User: The binder I am looking at covers one helix of the oxalurate catabolism protein HpxZ, along with a short strand and nearby loops. How does this 65-residue minibinder sit on that surface?

Target: MGRRPAGPVREHPVPEGAPREARAVSAPEIDIPEVRAEVEAAFAAYETALVTNDVAALDGFFLDRPTTLRYGAGENLYGYAEIAAFRAARSPAGLARSLERTVVTTYGRDFAVASTLFRRAGAPGKVGRQMQTWVRMPEGWRVAAAHVSVIDDPG

Starting binder: SDEEEMMKQVGLVLAIARKYMALNDLEGAIRELKKQMKKNKNPYFQRAAKAYIEIFKRRIKRQAQ

A model of the two together, with the target as the first chain:
Amino acid sequence: MGRRPAGPVREHPVPEGAPREARAVSAPEIDIPEVRAEVEAAFAAYETALVTNDVAALDGFFLDRPTTLRYGAGENLYGYAEIAAFRAARSPAGLARSLERTVVTTYGRDFAVASTLFRRAGAPGKVGRQMQTWVRMPEGWRVAAAHVSVIDDPG
Amino acid sequence: SDEEEMMKQVGLVLAIARKYMALNDLEGAIRELKKQMKKNKNPYFQRAAKAYIEIFKRRIKRQAQ
Repeated sequence: MGRRPAGPVREHPVPEGAPREARAVSAPEIDIPEVRAEVEAAFAAYETALVTNDVAALDGFFLDRPTTLRYGAGENLYGYAEIAAFRAARSPAGLARSLERTVVTTYGRDFAVASTLFRRAGAPGKVGRQMQTWVRMPEGWRVAAAHVSVIDDPG
Repeated sequence: SDEEEMMKQVGLVLAIARKYMALNDLEGAIRELKKQMKKNKNPYFQRAAKAYIEIFKRRIKRQAQ
């Protein structure tokens, strides 16, 4: 499915030295089937790496940039290096989890949000929430931002 | 707890890395992290510091190309 043409540029007189007119933006196509399938596959591979504590694979899913960030249940990590150092330090204990209500939404061909609830046997009565921003890079889909929190199970 | 100890130790590594990144001195960061690894044998510190050293080495190599 092709993208819609960009809408008309808003016409204003543009005096010398004035800010440039805003660029016209067309709405991205949401949930292009093959794009969503790609992100679902990347998310599934991420989940496999997580539950098996494959640190090298997990680090490879994160965008290697200083802009990448991860808020975890107990930590706030700014930049790829902090995320990788945290992963390297972490104990592999208690990683198995079940996912619920997983939602992947794609916007155009290069941006996605993957969200899920999760539960762990080692934390009965708790439910985790994970939200990840994914971007398509030449090397594949990468997590640019991630948030994880844990709450008492509201039932 | 073990999790609190891990976060404390990782925090020490992050503080060093952030200081030297603010100085734009990646080689200094590597030297200081290696120095502190000789003094602090905590496994959480060791793993986080080693990971950071590898990242800084790769960045230095990319900058030299």

Reply: All structures and binding outcomes here are computed predictions, and none comes from an assay. The target helix presents four alanines, A81, A85, A88 and A89, beside acidic E82 and aromatic F86. From the binder's first helix, M6 and M7 rest on F86, while L14 and R18 meet E82. From its third helix, R47, A48, Y52 and I55 cover the alanines.

User: Taking the best design so far as the parent sequence each time, what does M21K do to the binder?

Reply: M21K is predicted to be helpful and enters the parent sequence. Neither methionine nor lysine at this first-helix position holds a steady contact with the target here, so the contacts leave the gain unexplained.

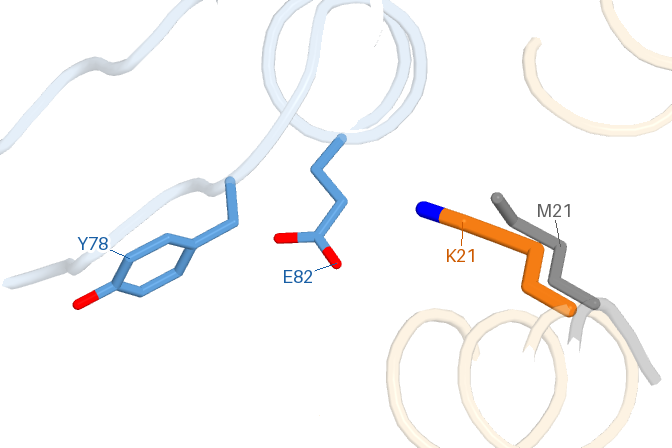
M21K near target Y78 and E82, with the old side chain in gray, the new one in orange and target residues in blue. Each close-up shows one of several predicted models, with close polar atoms joined by dashes; the description keeps to bonds found in a majority of the models.

User: What about M6E?

Reply: Computed binding goes down sharply. Binder M6 lies against target F86, whereas the mutant cannot be placed reliably. A charged glutamate is probably a poor replacement for a flexible, nonpolar side chain beside that ring.

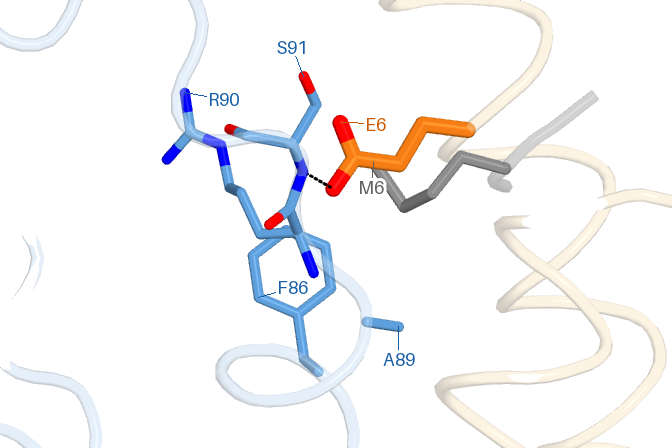
M6E beside target F86, A89, R90 and S91.

User: And Y52R, in the third helix?

Reply: This mutant is a far poorer predicted binder. The tyrosine covers target A81, E82 and A85, and with arginine no dependable pose emerges. Although arginine could in principle pair with E82, burying its charge over two alanines is likely to be costly.

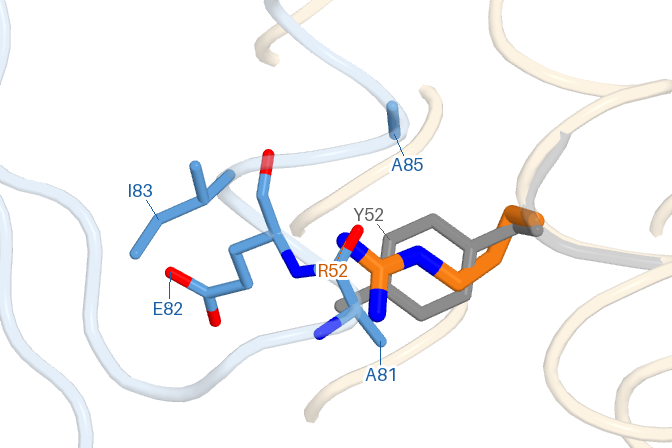
Y52R laid onto the parent's pose, with target A81, E82 and A85.

User: How does R18P fare?

Reply: It is predicted to be harmful. Binder R18 forms a salt bridge with target E82 and a hydrogen bond to the backbone of target N76. Proline keeps neither and, lacking a backbone amide hydrogen, may also distort the first helix.

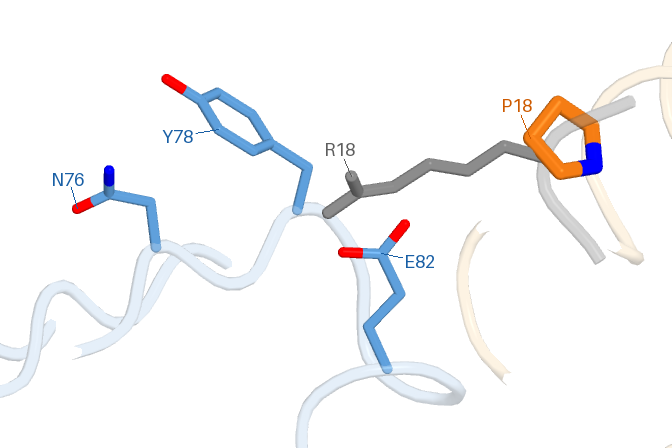
R18P with target N76, Y78 and E82.

User: Suppose R47M, A48L and I55D come together.

Reply: Computed binding falls steeply. In the parent, R47 hydrogen-bonds to the backbone of target A88 and A89, A48 sits on target A85, and I55 touches target A81. The mutant has no trustworthy pose. Lost hydrogen bonds, crowding by leucine or a charge against alanine could each contribute.

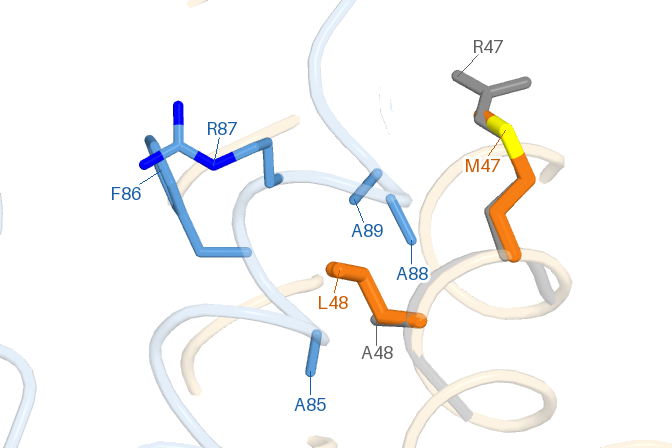
R47M and A48L laid onto the parent's pose, along target A85 to A89.

User: What happens with R47I, A48Y and R59L?

Reply: The combination is predicted to be very harmful, and its placement is uncertain. Isoleucine cannot make the side-chain hydrogen bonds of R47, and leucine cannot replace the salt bridge from binder R59 to target D64. Tyrosine may also be too large for the space A48 occupies against target A85.

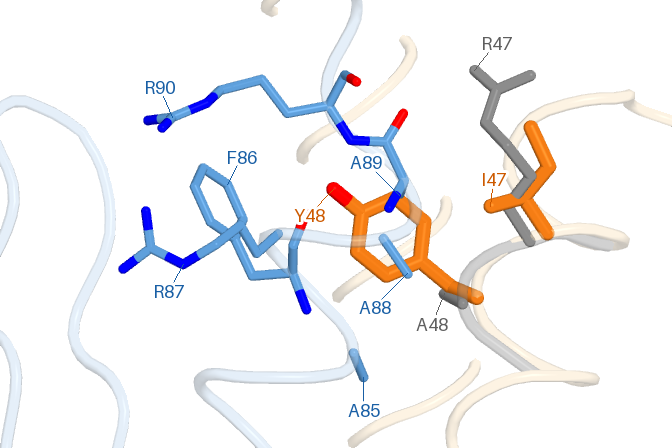
R47I and A48Y superimposed on the parent's pose, along target A85 to R90.

User: And R47M alone?

Reply: It makes a poorer predicted binder, with no clear pose. Methionine is long like arginine, but its side chain cannot donate hydrogen bonds to the backbone of target A88 and A89. The drop is smaller than with A48L and I55D included, suggesting that at least one of those adds harm.

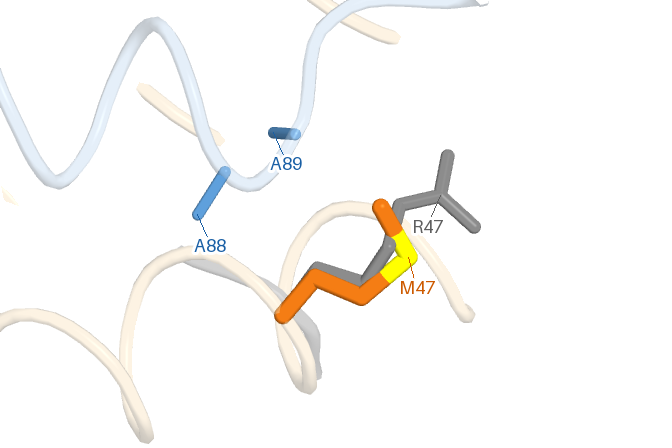
R47M next to target A88 and A89.

User: What does R47D do there?

Reply: Computed binding goes down. Aspartate still touches target A89 but loses the contact with A88 and the backbone hydrogen bonds. A short acid presumably suits the exposed carbonyl oxygens at the end of a helix less well than a long, positive side chain.

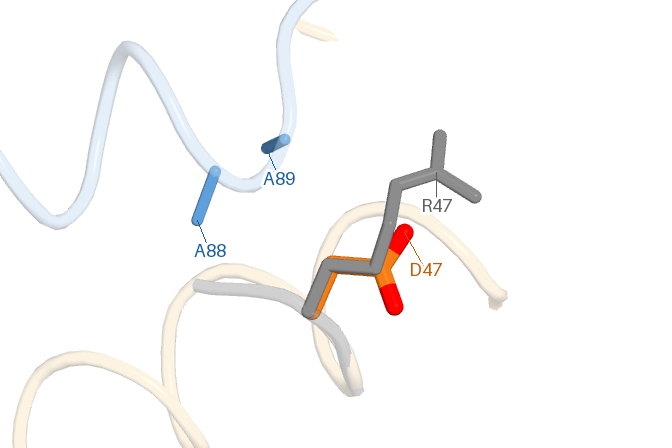
R47D next to target A88 and A89.

User: How about I55V?

Reply: This mutant is a much better predicted binder and becomes the parent sequence. Isoleucine touches only target A81, whereas valine meets both Y80 and A81. Elsewhere, binder M6 gains target A89 and binder R62 forms a salt bridge with target D64, though R47 stops packing against A89. Removing one carbon may let the whole binder settle more snugly.

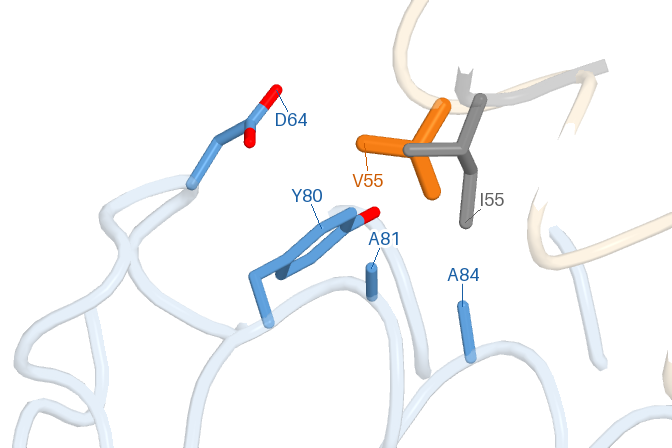
I55V among target D64, Y80, A81 and A84.

User: What comes of R47K, Y52M and V55S?

Reply: Together they are predicted to be harmless but bring no gain, so the parent sequence stays. Lysine rests on target A88 and A89 without arginine's hydrogen bonds. Methionine keeps target A81 and A85 and adds E82, while serine keeps A81 but loses Y80. Binder R58 gains a salt bridge to target D64. These gains and losses may cancel.

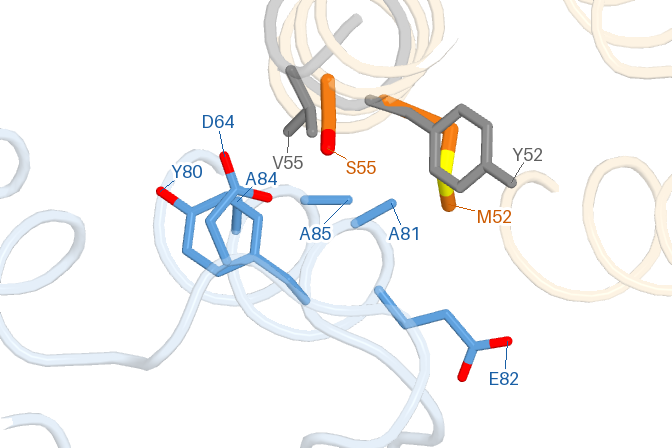
Y52M and V55S with target Y80, A81, E82 and A85.

User: And L23D with R47K and Y52M?

Reply: Computed binding goes up, and all three substitutions are carried forward. K47 touches target A89 without the former hydrogen bonds, M52 adds target E82 to the contacts tyrosine makes, and binder M7 gains target G74. Position 23, in the first helix, has no stable contact before or after. This mutant differs from the previous one in both having D23 and keeping V55, so no single substitution earns the credit.

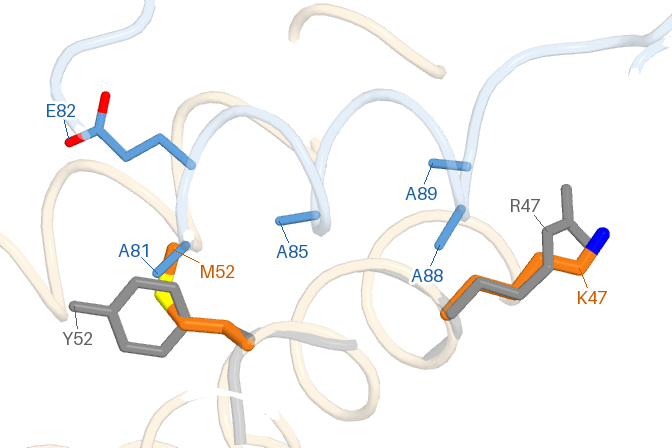
Y52M and R47K with target A81, E82, A85, A88 and A89.

User: What about A48L, R58F and R62H?

Reply: That gives a far poorer predicted binder without a reliable pose. In the parent, A48 fits against target A85, R58 only grazes target D64 and Y80, and R62 pairs with D64. Leucine may force the helices apart, and losing two arginines may weaken the attraction to D64.

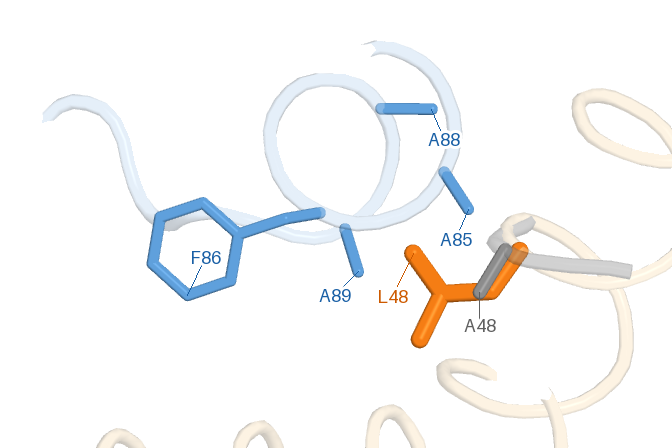
A48L laid onto the parent's pose, facing target A85, F86, A88 and A89.

User: How do M6E, L14V and R62L do?

Reply: They are predicted to be harmful as a set. E6 keeps target A89 and hydrogen-bonds to the backbone of target R90 and S91, but binder positions 6 and 7 both lose F86. V14 touches target E82 as leucine does, while L62 gives up the D64 salt bridge. Glutamate can thus be accommodated in this background, but its new bonds apparently do not repay the combined losses.

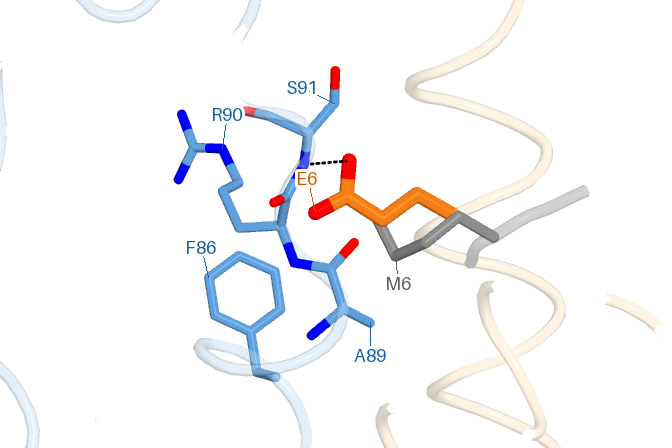
M6E with target F86, A89, R90 and S91.

User: What is the effect of K21N?

Reply: Computed binding is about level, and the parent sequence keeps lysine. In this parent, K21 hydrogen-bonds to the backbone of target Y78. Asparagine makes no lasting contact, and the salt bridge from binder R59 to target D64 also disappears, so neither interaction seems essential.

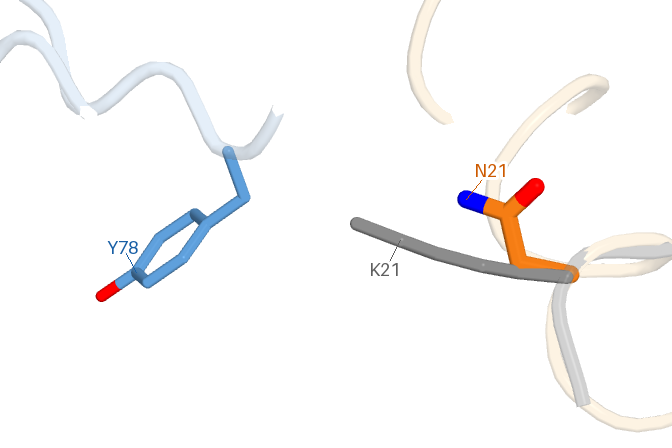
K21N near target Y78.

User: And K21Y?

Reply: It is predicted to be harmless, with no advantage, and is not carried forward. Tyrosine trades the bond to target Y78 for a hydrogen bond and packing with target E82. The position appears to tolerate quite different side chains.

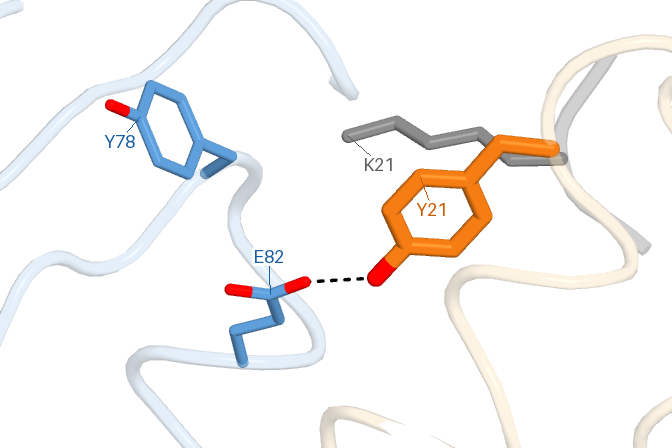
K21Y near target Y78 and E82.

User: What do R18T, M52R and R59F do together?

Reply: Computed binding drops a long way, and no convincing pose remains. The parent uses R18 to hold target N76 and E82, M52 to cover target A81, E82 and A85, and R59 to pair with target D64. The result fits the earlier harm from arginine at binder position 52, though removing two salt-bridging side chains may contribute too.

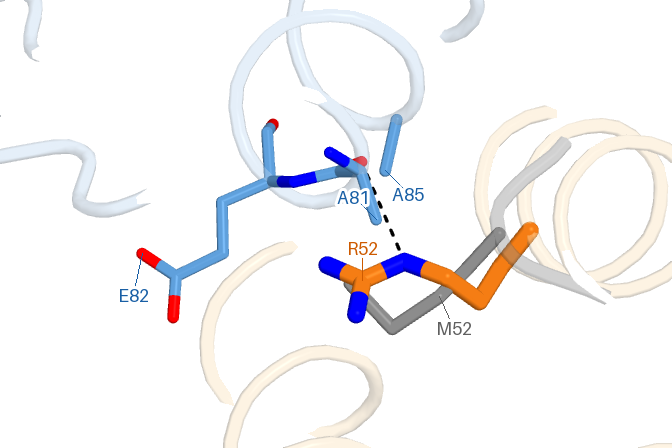
M52R laid onto the parent's pose, over target A81, E82 and A85.

User: Which design ranks highest overall?

Reply: The one carrying M21K, L23D, R47K, Y52M and I55V. It is a far better predicted binder than the start, and its interface is modelled with confidence.

Final binder: SDEEEMMKQVGLVLAIARKYKADNDLEGAIRELKKQMKKNKNPYFQKAAKAMIEVFKRRIKRQAQ

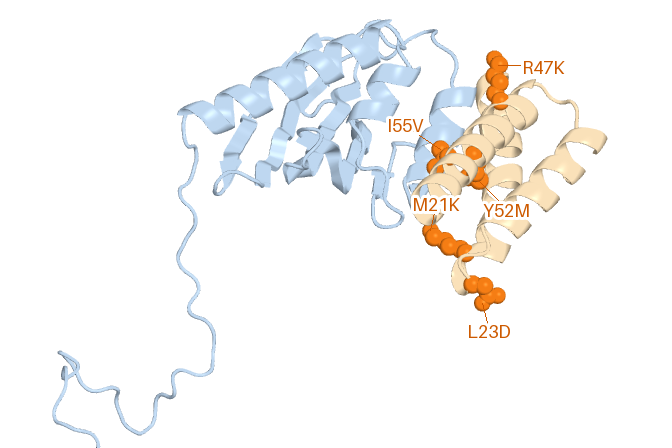
The final complex, with the target in pale blue, the binder in pale orange and side chains that differ from the start as orange spheres.

User: So what does this target want from a binder?

Reply: The predictions favor a close, largely nonpolar fit over the target's alanines. On the binder's third helix, that means valine at 55 against target Y80 and A81, the clearest single gain, and methionine or tyrosine at 52. Alanine seems preferable at 48, although larger residues appear there only alongside other substitutions. On the first helix, M6, M7 and V10 supply nonpolar cover for target F86.

Around this core, the predictions favor positive side chains: binder R18 for target E82 and N76, arginines such as R59 and R62 near target D64, and arginine or lysine at 47 by target A89. Binder position 21 is permissive, accepting lysine, asparagine or tyrosine. They argue against arginine at 52, glutamate at 6, proline at 18, methionine or aspartate at 47 and, less certainly, bulk at 48.